Interviewer: A serine near the start of a helix offers both its hydroxyl and its backbone for hydrogen bonding. It belongs to our target, a DprA winged helix domain-containing protein from the Terrabacteria group.

The target sequence is: MLLPNKLFSYSETALSKIPYVLEVLDEPLSPSEILHSIGGVLGGPLELIYALDILYALGEIRLIENEGRITRCSKK

The starting design, an 88-residue minibinder, is: PTLFDQIVIASLSFEREAKRAGLPGLIIYISLLIIAAYAMPDLDEAEKSLKEIKKRALKAAKGHPKIRRLVKRLYRLFLAYLNERKAQ

This is the structural model for those sequences.
């Protein structure tokens, strides 16, 4: 991590964490449940927020609005 | 639900509504709010930044009432987190 710009360092770290987030989402989880499942690997809540934003943009996760939980989209 | 849960769900809802409106570039404001609330060491400057980011996001979301409501909610949630940091 040699980049001096903090804005981009959070995004780069979040990209490396995406596989771990996907692995724990074998059932719907709240963001806090995800954070606790892989906390040390993620580095912190900032990185998880960015990772989830990326996964949502890619169509890999969706919201279960009435439960405040996140789940995988069906793979194609 | 925890404050973190509410922040994440509101952030994803904002992203969804921005995409639906054809304004996907608005998601930069989520990144700026996150940095201000979670990463800035000077907490008084962080609060000023949250207010400025909200103002700019509302201007950019003019004419989009769902998105504007989510901006206001996100501001309140991130301010609440910043205030928790101040209390430490």
């Amino acid at each position: 991590m040699l980049l001096p710009n903090k804005l981009f360092s959070y995004s780069e770290t979040a990209l490396s964490k995406i596989p771990y987030v996907l692995e724990v989402l074998d059932e719907p989880l709240s963001p806090s449940e995800i954070l606790h499942s892989i906390g040390g690997v993620l580095g912190g809540p900032l990185e998880l927020i960015y990772a989830l934003d990326i996964l949502y943009a890619l169509g890999e996760i969706r919201l279960i609005e009435n439960e405040g939980r996140i789940t995988r989209c069906s793979k194609k | 639900p925890t404050l973190f849960d509410q922040i994440v769900i509101a952030s994803l809802s904002f992203e969804r509504e921005a995409k639906r409106a054809g304004l996907p570039g608005l998601i930069i404001y989520i990144s700026l709010l996150i940095i201000a609330a979670y990463a800035m060491p000077d907490l008084d400057e962080a609060e000023k930044s949250l207010k400025e980011i909200k103002k700019r996001a509302l201007k950019a979301a003019k004419g989009h009432p769902k998105i504007r409501r989510l901006v206001k909610r996100l501001y309140r949630l991130f301010l609440a987190y910043l205030n928790e940091r101040k209390a430490q």

How do they meet?

Designer: The binder's first helix runs from that serine, target Ser32, across to target Tyr56. Its second helix lies against target Leu46, Ile49, Tyr50 and Tyr10. Every structure and effect on binding here comes from computation, with no experiment behind it.

Interviewer: Does the first round's edit, D5A, strengthen or weaken the complex?

Designer: It is predicted to weaken it. Binder Asp5, in the first helix, hydrogen bonds to both the side chain and the backbone of target Ser32. Alanine's methyl group can make neither bond, which probably explains the loss, though the variant has no reliable modelled pose.

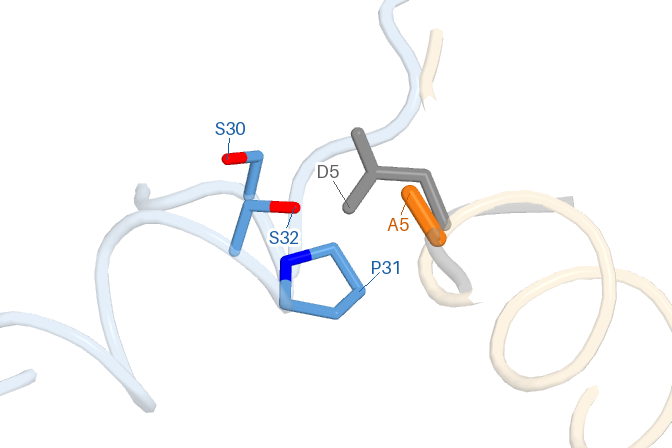
D5A beside target Ser30, Pro31 and Ser32, with the old side chain gray, the new one orange and the target's residues blue. Here and below, any dashes link polar atoms that lie close in one sampled model; a bond that most other predictions lack is treated as absent in the text.

Interviewer: Relative to the baseline, our best design so far, would Y38F be expected to raise or lower binding?

Designer: Neither, most likely. Binder Tyr38, in the second helix, rests against target Leu46 and Ile49. Phenylalanine keeps both and also meets target Pro45, so the hydroxyl seems dispensable on this nonpolar patch. With no gain, tyrosine stays.

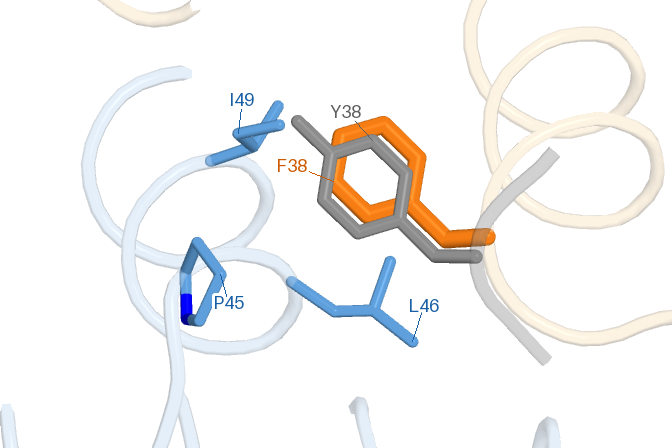
Y38F with target Pro45, Leu46 and Ile49.

Interviewer: Does V8L reduce the binder's affinity?

Designer: Yes, predicted affinity decreases. Binder Val8 sits in the first helix against the ring of target Pro31. Leucine is also nonpolar but reaches farther, so it may not fit. That is an inference, because the variant can't be placed on the target with confidence.

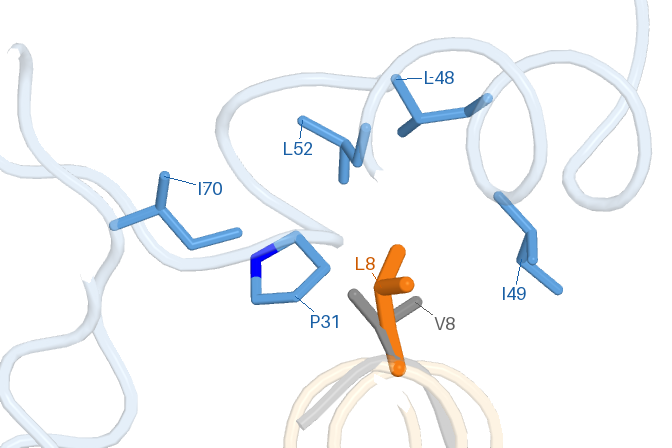
V8L among target Pro31, Leu48, Ile49, Leu52 and Ile70.

Interviewer: Can you tell me how binding shifts, if at all, with D5R?

Designer: It shifts sharply downward in the prediction, and no dependable pose emerges. Arginine replaces the short, negative acceptor facing target Ser32 with a long, positive donor. It presumably gives up the aspartate's bonds and adds bulk as well.

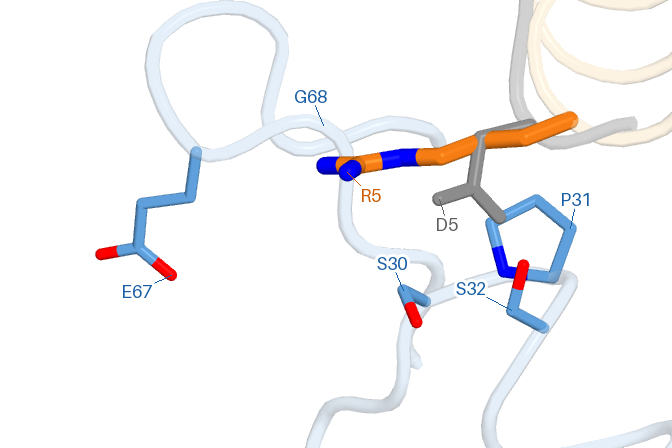
D5R near target Ser30, Pro31, Ser32, Glu67 and Gly68.

Interviewer: Does L12H make this a weaker binder?

Designer: Yes, it is expected to be weaker. Binder Leu12, in the first helix, nestles among target Tyr56, Leu63 and Ile70. Where histidine would sit is uncertain, but its polar ring is probably a poor match for those largely hydrophobic neighbours.

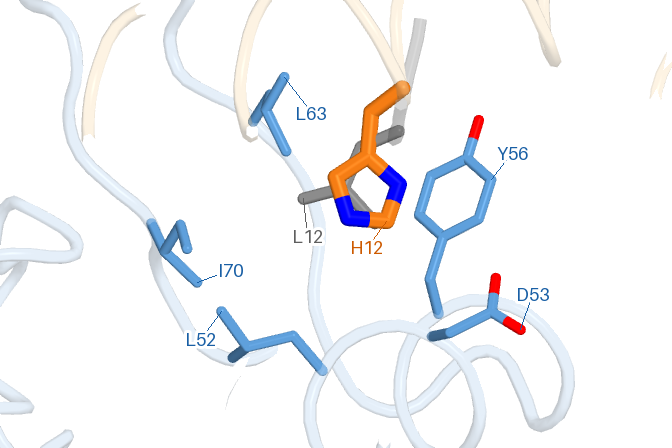
L12H with target Leu52, Asp53, Tyr56, Leu63 and Ile70.

Interviewer: Would R16Y bind any differently from the baseline?

Designer: Yes, more weakly, as modelled. Binder Arg16, a turn farther along, lies against target Tyr56 and forms a salt bridge with target Glu65. Tyrosine removes the charge and brings a rigid ring. Without a trustworthy structure, this round can't say which matters.

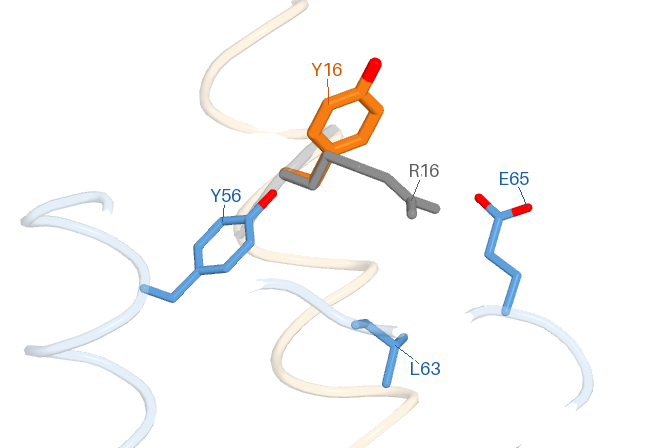
R16Y beside target Tyr56, Leu63 and Glu65.

Interviewer: Does D5Q strengthen or weaken the complex?

Designer: It weakens the predicted complex greatly and leaves its arrangement unresolved. Glutamine can hydrogen bond, but it is neutral and longer than aspartate. Polarity alone seems insufficient opposite target Ser32, where reach or charge may count too. The starting design is still the baseline.

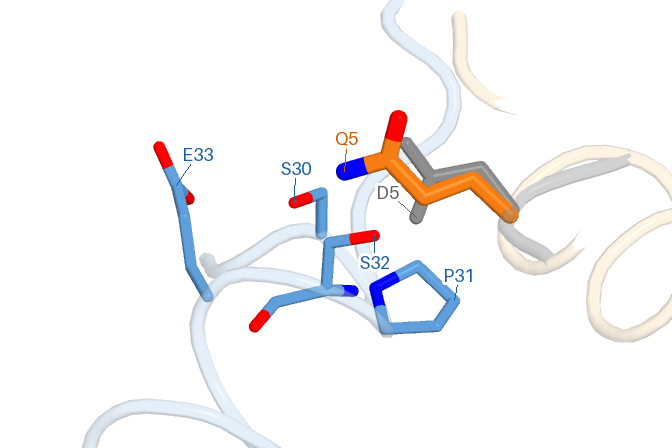
D5Q laid onto the earlier design's pose, with target Ser30, Pro31, Ser32 and Glu33.

Interviewer: Would I35F be expected to raise or lower binding?

Designer: Raise it, most likely, and it becomes the baseline. Binder Ile35, in the second helix, touches target Leu7, whereas phenylalanine lies against target Lys6 and Tyr10. The longer side chain may cover this surface better, since a lysine's carbon chain and a tyrosine's ring both offer nonpolar contact.

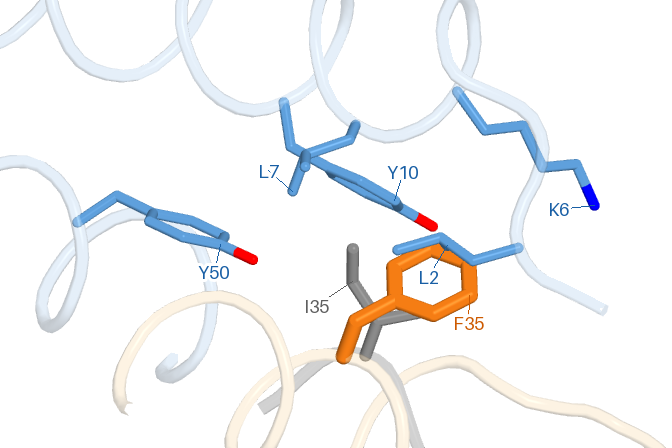
I35F with target Leu2, Lys6, Leu7, Tyr10 and Tyr50.

Interviewer: Does following that with F35L reduce affinity?

Designer: No, computed affinity seems steady. Leucine keeps target Tyr10 and trades target Lys6 for Leu2. Elsewhere, contacts are gained on the binder's first helix and lost on its second. An aromatic ring appears optional, and reaching target Tyr10 may be the advantage both have over isoleucine. Binder Phe35 stays.

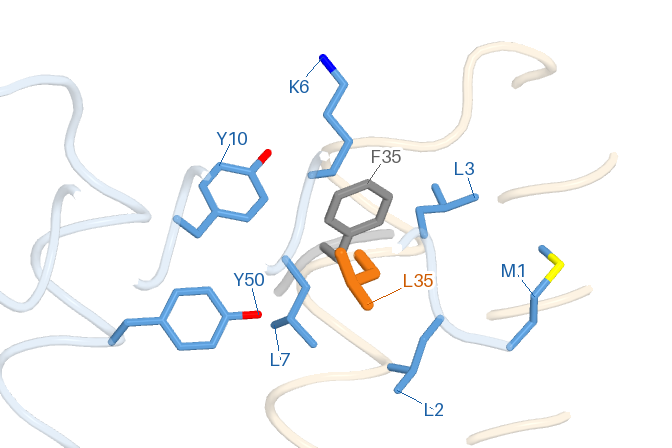
F35L near target Leu2, Lys6, Leu7, Tyr10 and Tyr50.

Interviewer: How does binding shift, if at all, with E15I?

Designer: It shifts upward in the prediction, so the edit is carried forward. Binder Glu15, in the first helix, touches target Tyr56 and hydrogen bonds to the backbone of target Ala57, but puts its negative charge near target Asp53. Isoleucine gives up that bond and settles against both Asp53 and Tyr56. Among other shifts, binder Ser11 gains a hydrogen bond to target Asp53. Relief of repulsion plausibly outweighs the lost bond.

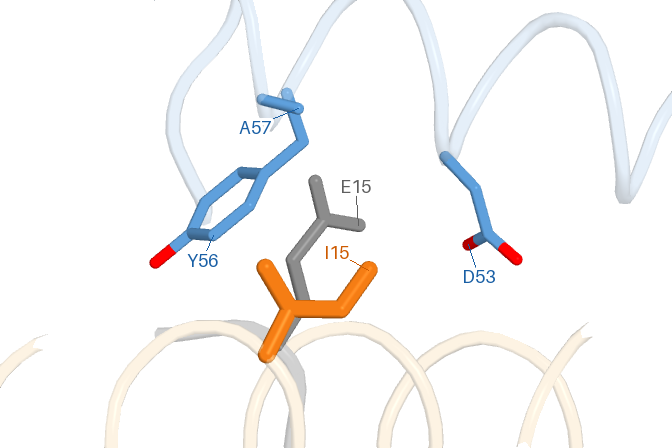
E15I beside target Asp53, Tyr56 and Ala57.

Interviewer: Does I34F make this a weaker binder?

Designer: Yes, far weaker by prediction. Binder Ile34, in the second helix, meets target Leu46, Ile49 and Tyr50. Phenylalanine keeps only the first two, and the bond from binder Ser11 to target Asp53 disappears, although some contacts form elsewhere. The ring may be too large, nudging the binder out of position.

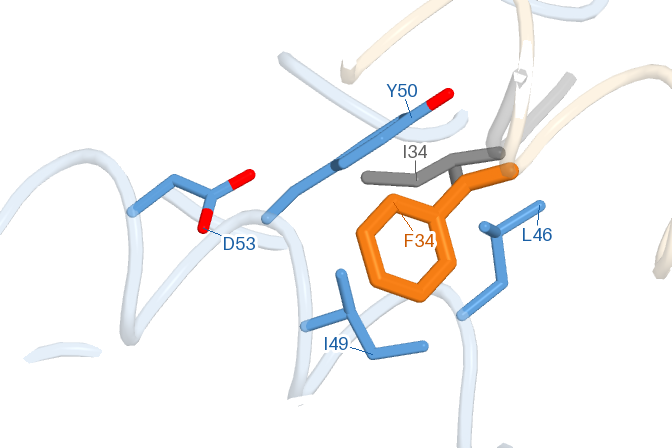
I34F with target Leu46, Ile49, Tyr50 and Asp53.

Interviewer: Would D5H bind any differently from the baseline?

Designer: Yes, it is expected to bind much more weakly. Histidine keeps the aspartate's present contact with target Pro31 and reaches target Gly68, but the hydrogen bonds to target Ser32 are gone. The extra packing apparently can't replace them.

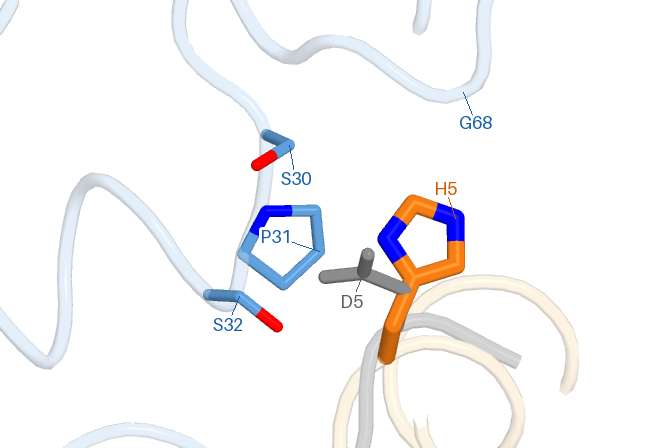
D5H near target Ser30, Pro31, Ser32 and Gly68.

Interviewer: And does D5Y strengthen or weaken the complex?

Designer: It weakens it severely in the prediction, with no convincing bound arrangement. Tyrosine has a hydroxyl, but at the far end of a bulky ring, probably too distant to serve target Ser32 as aspartate does.

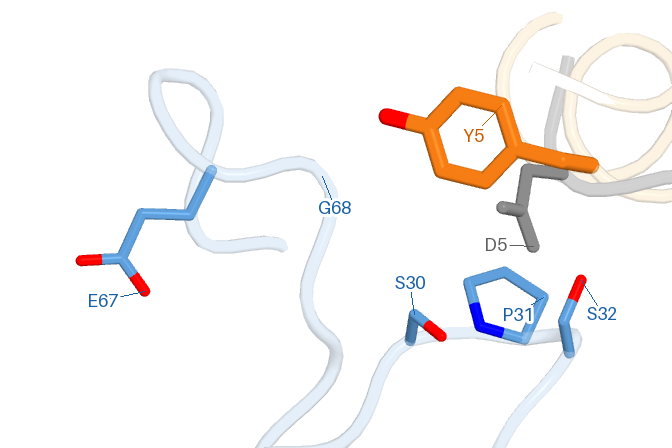
D5Y with target Ser30, Pro31, Ser32, Glu67 and Gly68.

Interviewer: Relative to the baseline, would S31E be expected to raise or lower binding?

Designer: Lower it, most likely. Binder Ser31, in the second helix, hydrogen bonds through its backbone to target Tyr50. Glutamate keeps that bond and adds packing against the same tyrosine, so the contacts don't explain the decline.

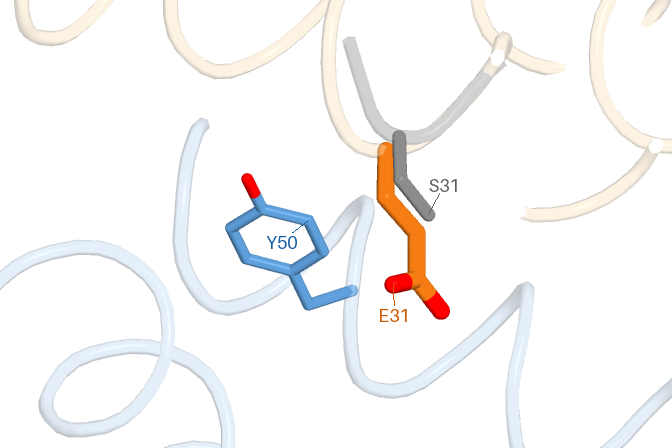
S31E beside target Tyr50.

Interviewer: Does I34A reduce affinity?

Designer: No, predicted affinity increases greatly, and this becomes the baseline. Alanine only grazes target Leu46 and Tyr50 and no longer reaches target Ile49. Yet binder Ile15 now meets target Ala57, binder Ser31 rests against target Tyr50, and binder Phe35 reaches target Pro4. Given how phenylalanine fares here, I infer that bulk props the surfaces apart, while a small side chain lets them close.

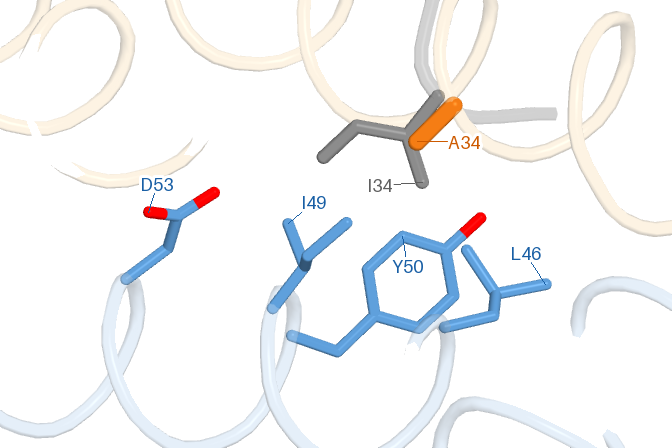
I34A with target Leu46, Ile49, Tyr50 and Asp53.

Interviewer: Can you tell me how binding shifts with R16L, if it does?

Designer: It doesn't shift appreciably in the prediction. Leucine keeps the contact with target Tyr56 and loses the salt bridge to target Glu65. That suggests the bridge adds little, and that tyrosine's trouble here, on an earlier baseline, has more to do with shape. Arginine stays.

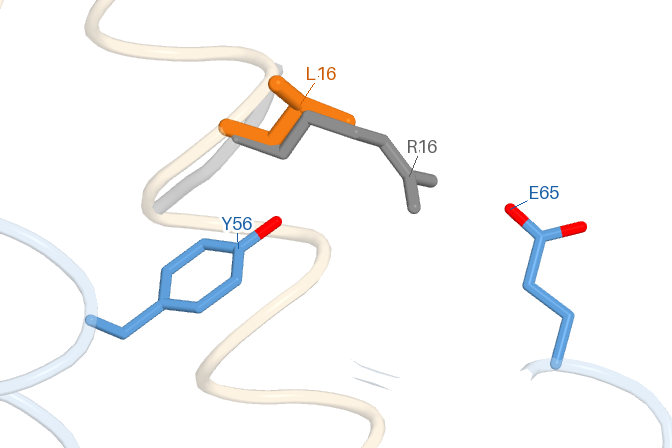
R16L beside target Tyr56 and Glu65.

Interviewer: Does P41D make this a weaker binder?

Designer: No, modelled binding is about unchanged. Binder Pro41, in a loop after the second helix, has no lasting contact with the target. Aspartate forms a salt bridge with target Lys6, which also gains a hydrogen bond to the backbone of binder Ala39. Competition from water may cancel the benefit, and the edit isn't kept.

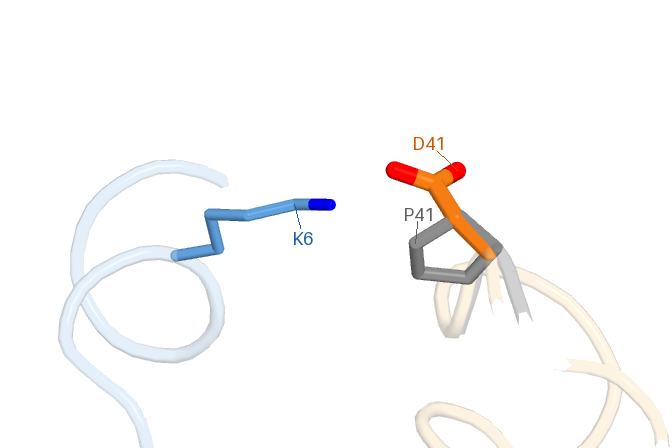
P41D with target Lys6.

Interviewer: Would F4N bind any differently from the baseline?

Designer: Yes, far more weakly, as computed. Binder Phe4, early in the first helix, fills a hydrophobic pocket lined by target Pro31, Leu35, Pro45, Leu48 and Ile49. The smaller, polar asparagine merely brushes target Pro45, and the vacated pocket is the likely cost.

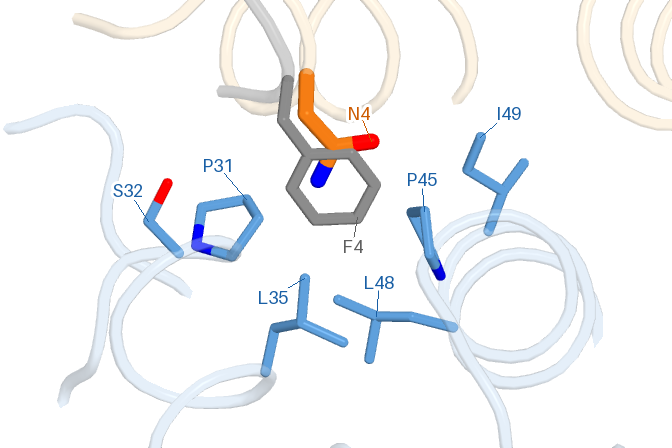
F4N among target Pro31, Ser32, Leu35, Pro45, Leu48 and Ile49.

Interviewer: Which design ranks best overall?

Designer: The one carrying I35F, E15I and I34A. It is predicted to bind far better than the start, and its interface is modelled with confidence.

Its sequence is: PTLFDQIVIASLSFIREAKRAGLPGLIIYISLLAFAAYAMPDLDEAEKSLKEIKKRALKAAKGHPKIRRLVKRLYRLFLAYLNERKAQ

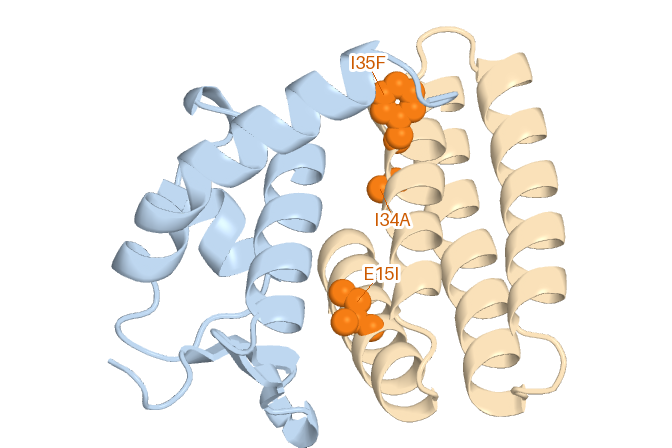
The whole final complex, with the target pale blue, the binder pale orange and the side chains changed by E15I, I34A and I35F as orange spheres.

Interviewer: So what does this target want from a binder?

Designer: On the binder's first helix, the predictions favor Phe4 in the hydrophobic pocket and Asp5 hydrogen bonded to target Ser32. Every replacement tried for that aspartate ranks lower, the larger ones especially. They also favor a compact Val8, a nonpolar Leu12, and an uncharged Ile15 beside target Asp53. Binder position 16 accepts arginine or leucine against target Tyr56.

On the binder's second helix, they favor serine over glutamate at 31, a small alanine at 34, phenylalanine or leucine reaching target Tyr10 from 35, and either tyrosine or phenylalanine at 38.

They argue against polar side chains at binder positions 4 and 12, extra bulk at 8 and 34, tyrosine at 16, and negative charge next to target Asp53. Salt bridges to target Lys6 and Glu65 make little predicted difference. A close fit across both helices seems to matter more, even when it takes a side chain that makes less contact itself.